# Shaping a minibinder against a copper chaperone

The starting design is an 89-residue helical minibinder that sits against a copper chaperone from the Telluria group of bacteria.

Target sequence: MQHDFQFSAPLAFADIERLTSALCTLPGVRGIDLEPGGREMHVEFDEDATSTQDITAALLGAGYGEARKEKSGGCCGGCCGG

Starting binder: SLNYAMFPSMSEDEKRSFVYLVTKEIIEESPEKMRKIKNFSKLERNMAIVRAVRYVMENGYEETEESIIAAARSAIRLAIADIAAMLAN

Co-folded model of the target and the binder:
């Protein structure tokens, strides 16, 4: 399972340290992909071991309340009726 | 590619971020040491890069392209060994 997160500001090295530390405490997180100067993080995780809620809580605890950015699963196609 | 000419004028935070990117490039260019890191998950790989940046910033180095690359290469090797040891436990 993969989730994409968008941050409100570009990531500094200290942010990368904090994000890595926060997510490595979760049993199901298998990967993260981010870089300094970027605003995105991609998290790969085992849905059976860790939920998106657990990931969001870990990020919030590290100070990243806006870090969670899911591709909202609203399959209703609200913005693209085409 | 990375702009080494600007490195001496960077802040400490910018230098750490730059070294992070240098280290990522080295992983892609140095396959012999990268065989161990290929067994790492993407999370463990990121942990190794973060450790390598800390090793570079804690040790003396010249702010030239060759010295930064050499420091990062040595640091990532040490960081990979550290992470591999953690995973073995």

The binder's second helix rests on target Phe13, Ile16 and Pro36. Its fourth runs along the target helix bearing Glu17, Thr20 and Cys24, reaches the strand at Ile32, and forms salt bridges through Lys42 and Arg54.

Every structure and binding outcome here comes from computation rather than experiment. All mutations are in the binder, and each mutant is built on and compared with the running best, initially the starting design.

## The fourth helix

Does proline in place of Lys42 make the design a weaker binder? Yes, it is predicted to be weaker. Lys42 pairs with target Glu44, whereas the mutant has no reliable modelled placement. Proline removes the charge and restricts the backbone, and either could be responsible.

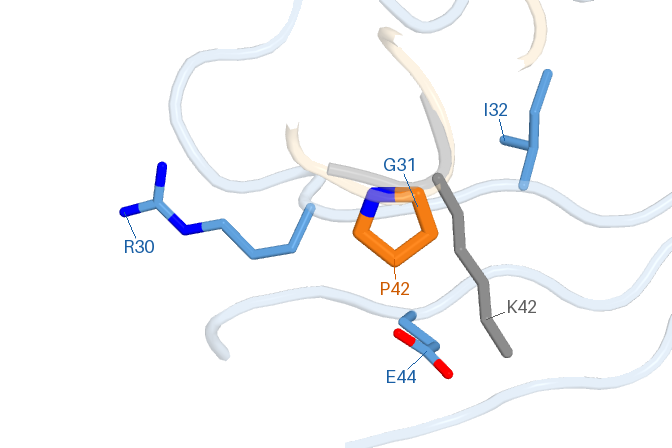
Proline in place of Lys42, overlaid on the earlier pose near target Arg30, Gly31, Ile32 and Glu44, with the old side chain gray, the new one orange and target residues blue. The close-ups each come from a single predicted structure, whose polar contacts are dashed; some don't hold up in repeat predictions, and the text doesn't count them.

Is binding better or worse with aspartate in place of Arg54? Worse, by prediction. Arginine forms a salt bridge with target Glu17. Aspartate puts a negative charge beside that glutamate, probably turning attraction into repulsion.

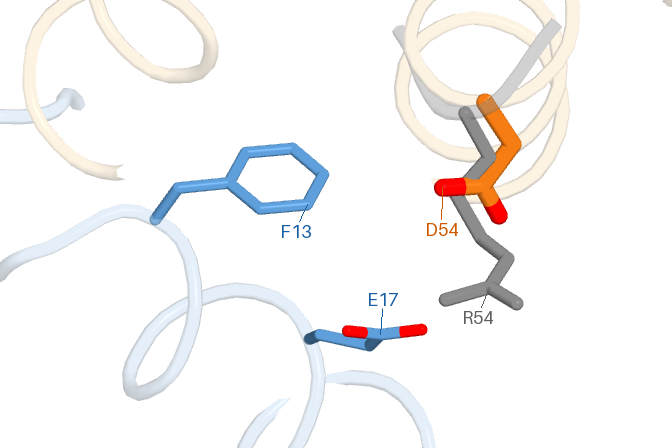
Aspartate in place of Arg54, with target Phe13 and Glu17.

Do glutamine in place of Asn46 and isoleucine in place of Val50 do anything to binding? Not really; the pair is predicted to be neutral. Ile50 adds target Ile16 and Thr20 to valine's contacts with Phe13 and Glu17. Gln46 still touches target Ile32 but lacks asparagine's hydrogen bond to Thr20. Binder Met47 also leaves that threonine, and binder Ser41 loses its hydrogen bond to the target backbone at Arg30. Gains and losses may cancel, and the starting design remains the running best.

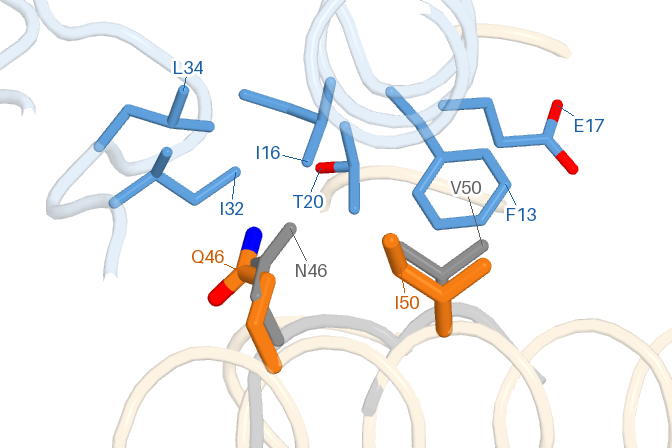
Glutamine in place of Asn46 and isoleucine in place of Val50, with target Phe13, Ile16, Glu17, Thr20 and Ile32.

## Around target Phe13

Would methionine in place of Arg16 improve, impair or maintain binding? It is predicted to improve it, and it is carried forward. Both side chains lie against target Phe13, and binder Ser41 loses its hydrogen bond, so the contacts alone do not explain the gain. An uncharged, hydrophobic chain may simply suit the aromatic ring better.

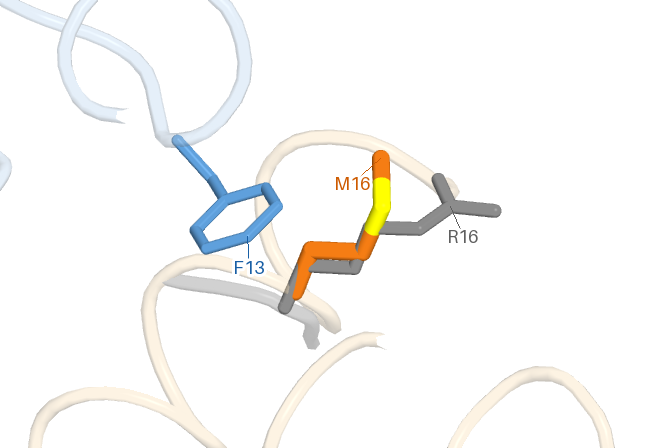
Methionine in place of Arg16, with target Phe13.

What is the verdict on leucine in place of Tyr20: tighter, looser or the same? Far looser, as computed. Tyrosine spans target Phe13, Ile16 and Pro36, while the mutant finds no convincing position on the target. Leucine probably lacks the reach and flat face to cover this patch.

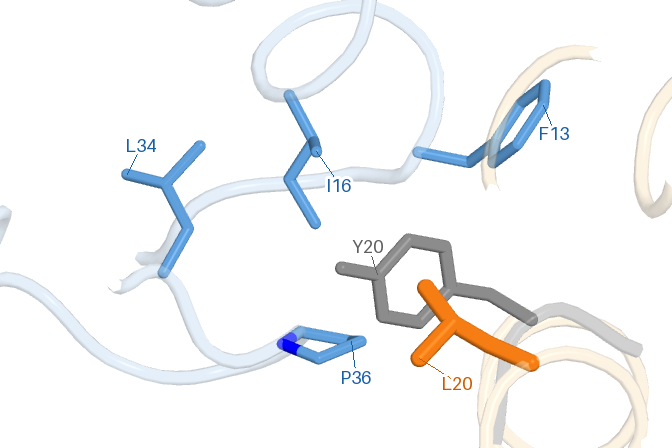
Leucine in place of Tyr20, with target Phe13, Ile16, Leu34 and Pro36.

## Between the target's helix and strand

Do methionine in place of Leu43 and glutamine in place of Asn46 weaken binding? No, predicted binding is stronger, and both join the running best. Leu43 touches target Cys24 and Ile32. Met43 keeps those, adds Thr20, Leu23 and Gly31, and makes a backbone-to-backbone hydrogen bond with target Arg30. Gln46 retains the hydrogen bond to target Thr20 and now nestles against it, as does binder Val50. Longer, flexible chains seem to fill this groove well, though the credit cannot be divided between them.

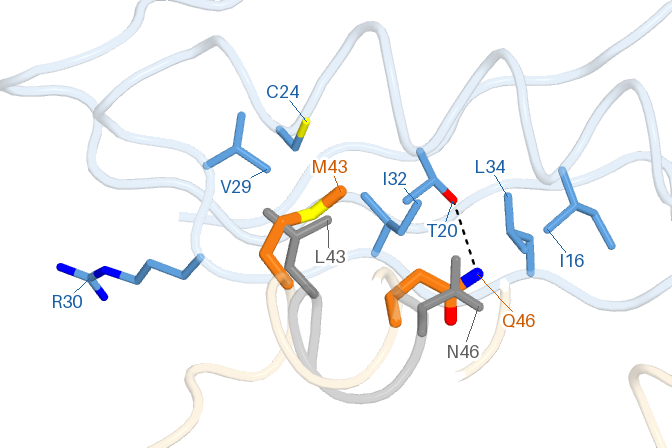
Methionine in place of Leu43 and glutamine in place of Asn46, with target Thr20, Cys24, Arg30 and Ile32.

Does serine in place of Lys38 leave binding better or worse? Neither; predicted binding is about equal. Neither residue makes lasting contact with the target from this loop, and lysine stays.

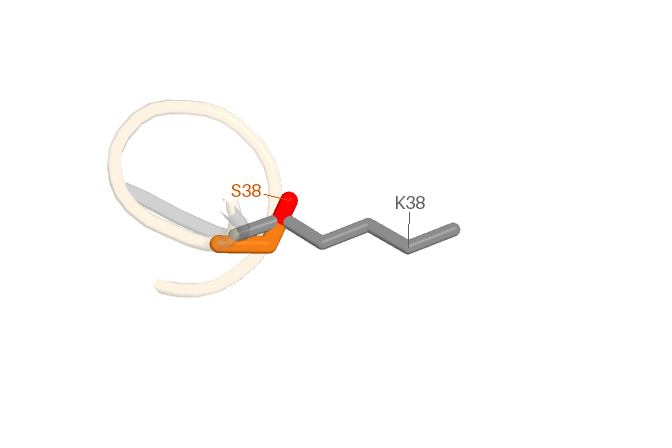
Serine in place of Lys38, with no target residue near enough to draw.

Does isoleucine in place of Val50, on its own, affect binding at all? Yes, it weakens it in the model. Valine already meets target Phe13, Glu17 and Thr20. Isoleucine adds Ile16, and binder Lys24 gains a salt bridge with target Glu35, so lost contacts are not the explanation. The extra carbon may crowd this site, though it was tolerated in the earlier double mutant.

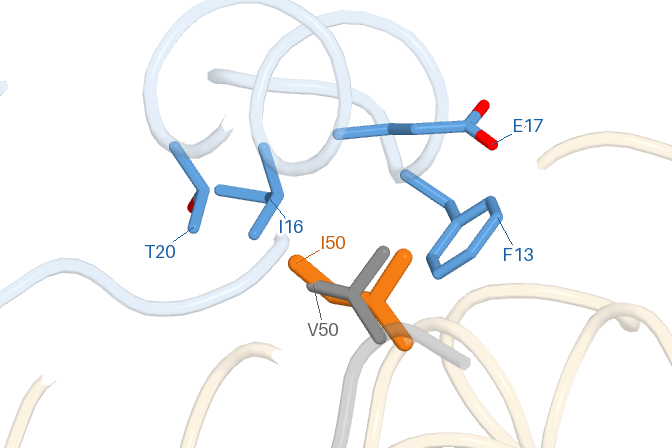
Isoleucine in place of Val50, with target Phe13, Ile16, Glu17 and Thr20.

## The hydrophobic patch and its flanks

Is methionine in place of Tyr20 likely to improve, impair or maintain binding? It is predicted to impair it. Methionine reaches the same target residues, Phe13, Ile16 and Pro36, while binder Met43 slips away from target Gly31. Taken with the leucine mutant, this suggests that reach helps but that tyrosine's broad, rigid ring fits best.

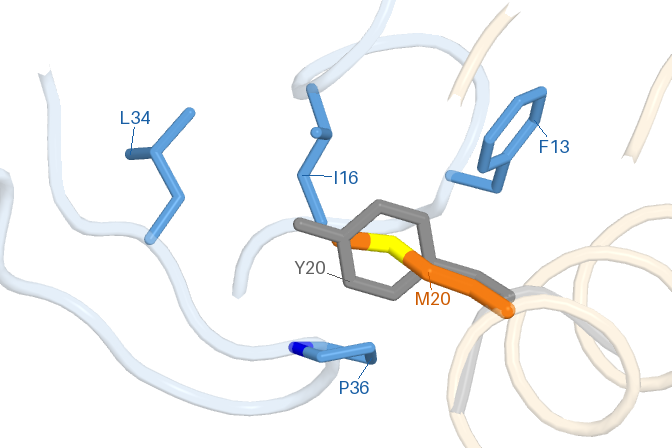
Methionine in place of Tyr20, with target Phe13, Ile16, Leu34 and Pro36.

Do leucine in place of Met16 and glutamate in place of Gln46 give tighter, looser or the same binding? About the same, by prediction, and neither is kept. Leucine, like methionine, leans on target Phe13. Glutamate keeps target Ile32 but gives up both the hydrogen bond and the packing with Thr20. That bond may be dispensable, unless leucine is offsetting its loss.

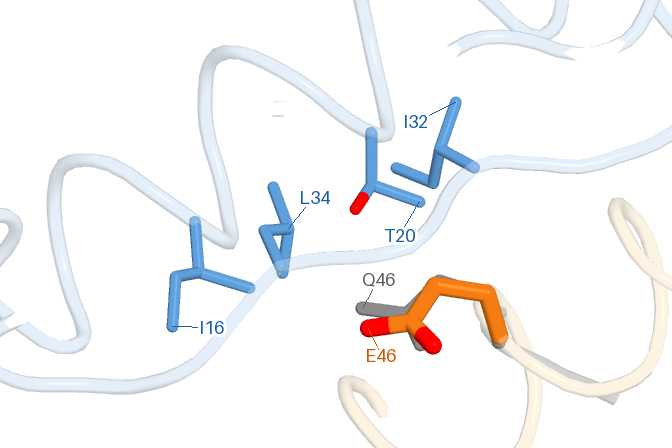
Glutamate in place of Gln46, with target Ile16, Thr20, Ile32 and Leu34.

Does isoleucine in place of Lys42 make a weaker binder? Yes, in the model it does. In the running best, lysine bridges to both Asp33 and Glu44 of the target, whereas isoleucine only rests on Gly31. Binder Met43 gains target Val29 but loses its backbone bond to Arg30. As with proline, the missing positive charge is a plausible cause.

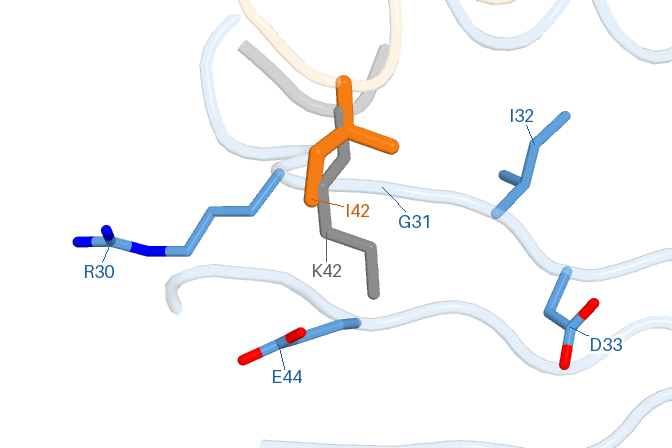
Isoleucine in place of Lys42, with target Gly31, Asp33 and Glu44.

## The binder's periphery

Is binding better or worse with phenylalanine in place of Lys33? Predicted binding is better, and this mutant becomes the running best. Neither side chain, on the third helix, steadily touches the target, so contacts offer no explanation. An effect on the binder's own fold is possible.

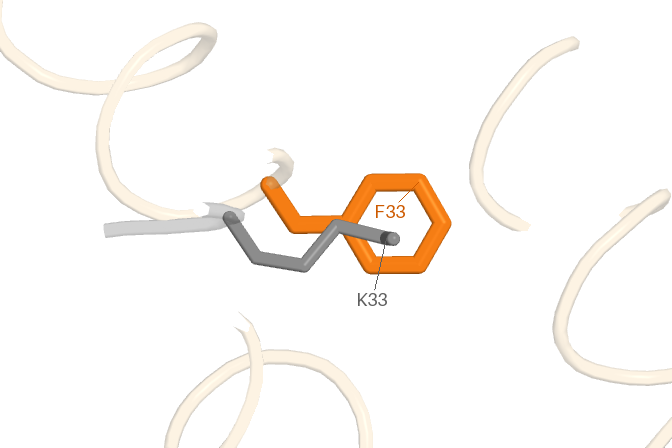
Phenylalanine in place of Lys33, with no target residue near enough to draw.

Does asparagine in place of Lys24 do anything to binding? Yes, it is predicted to weaken it. Neither residue has a persistent target contact here, leaving the cause uncertain. Lysine does pair with target Glu35 in some earlier models, so a loose attraction may be lost.

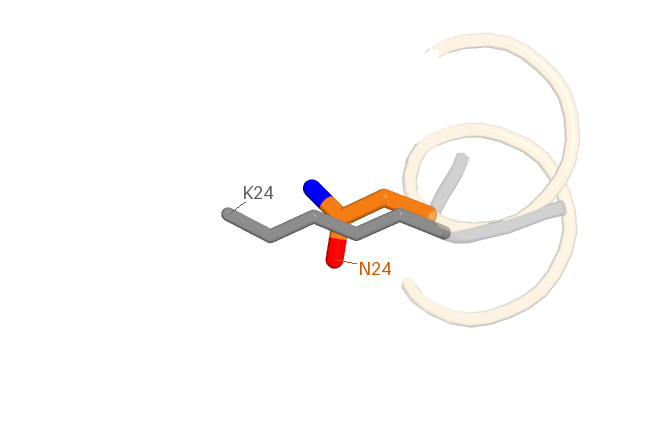
Asparagine in place of Lys24, with no target residue near enough to draw.

## The groove and the surfaces beyond it

Would leucine in place of Met43 and tyrosine in place of Arg54 improve, impair or maintain binding? They greatly impair predicted binding. Leucine keeps target Cys24, Ile32 and the Arg30 backbone bond and picks up Val29, but loses Thr20, Leu23 and Gly31. Tyrosine lies against target Phe13 and Glu17 without arginine's salt bridge. Binder Lys42 and Val50 also lose target Gly31 and Thr20, respectively. An emptier groove and the missing charge could both contribute.

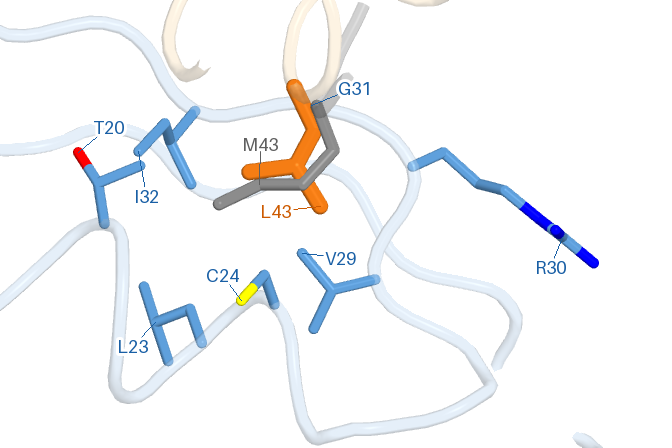
Leucine in place of Met43, with target Thr20, Leu23, Cys24, Val29, Gly31 and Ile32.

What is the verdict on serine in place of Lys38 together with alanine in place of Glu66? Computed binding is about the same, and neither is adopted. Both positions, in a loop and the fifth helix, lack steady target contact before and after.

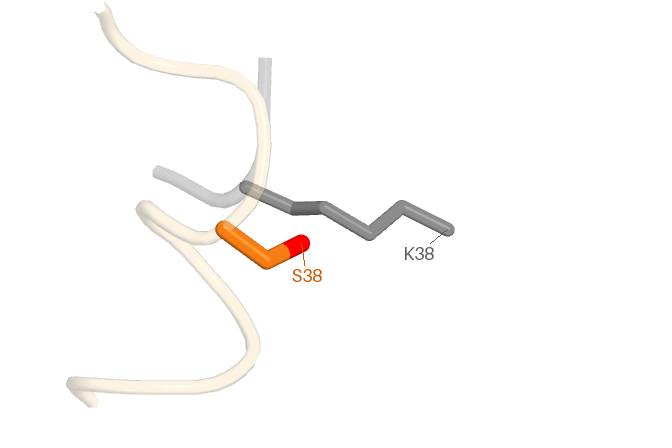
Serine in place of Lys38, with no target residue close enough to show.

Does isoleucine in place of Gln46 weaken binding? Yes, by a large predicted margin. Isoleucine touches target Ile32 and Leu34 but abandons Thr20. Binder Lys42 and Met43 both lose target Gly31, and the backbone bond to Arg30 disappears, although binder Arg54 gains target Phe13. Since glutamate also loses Thr20 without such a penalty, isoleucine's branched, nonpolar shape may be unseating its neighbors.

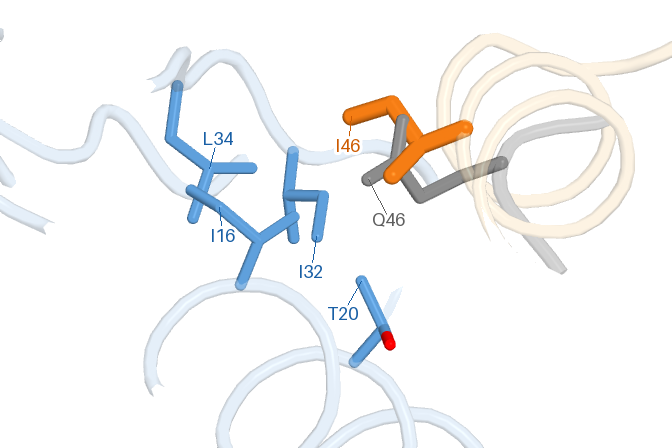
Isoleucine in place of Gln46, with target Ile16, Thr20, Ile32 and Leu34.

Does alanine in place of Glu66 alone leave binding better or worse? Neither; the prediction is about equal. Neither side chain consistently reaches the target, and glutamate stays.

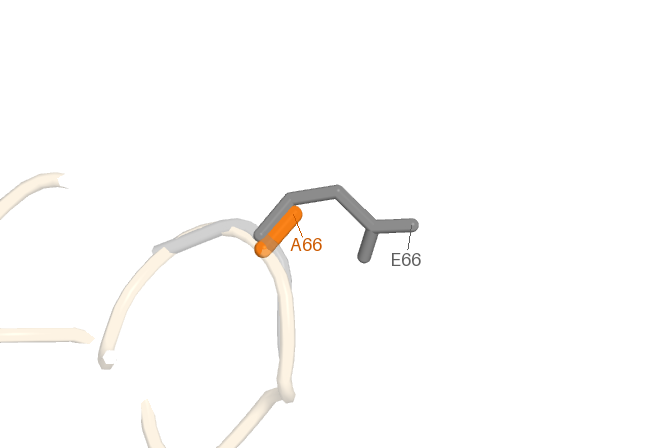
Alanine in place of Glu66, with no target residue near enough to draw.

## What this target wants

The best design overall carries Met16, Phe33, Met43 and Gln46. It is predicted to bind far better than the starting design, with a confidently modelled interface.

Final binder: SLNYAMFPSMSEDEKMSFVYLVTKEIIEESPEFMRKIKNFSKMERQMAIVRAVRYVMENGYEETEESIIAAARSAIRLAIADIAAMLAN

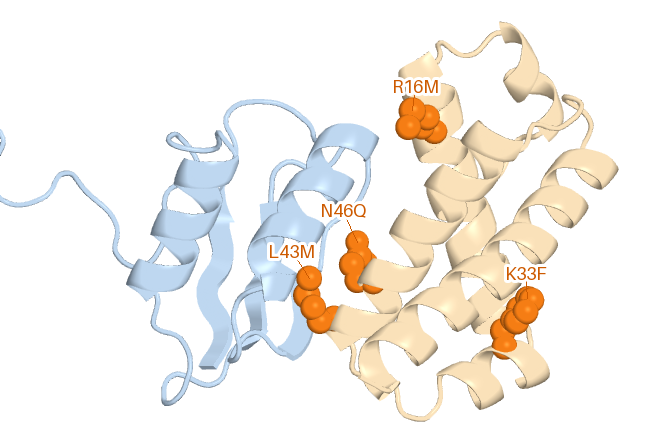
The final complex, with the target pale blue, the binder pale orange and side chains that differ from the start as orange spheres.

The predictions favor hydrophobic cover for target Phe13: methionine, or perhaps leucine, at binder position 16, tyrosine at 20 and compact valine at 50. In the groove lined by target Thr20, Leu23, Cys24 and Ile32, they favor flexible methionine at binder position 43, paired with an unbranched polar residue such as glutamine at 46.

On the flanks, they favor positive charge, with binder Lys42 facing target Asp33 and Glu44, and binder Arg54 facing target Glu17. Binder Lys24 and Phe33 are also preferred, for less clear reasons, while positions 38 and 66 tolerate the small residues tried.

The models argue against replacing the ring at binder position 20 with an aliphatic chain, stripping the charge from 42, placing an acid at 54, or putting isoleucine at 46 or 50. Touching more target residues does not by itself improve predicted binding.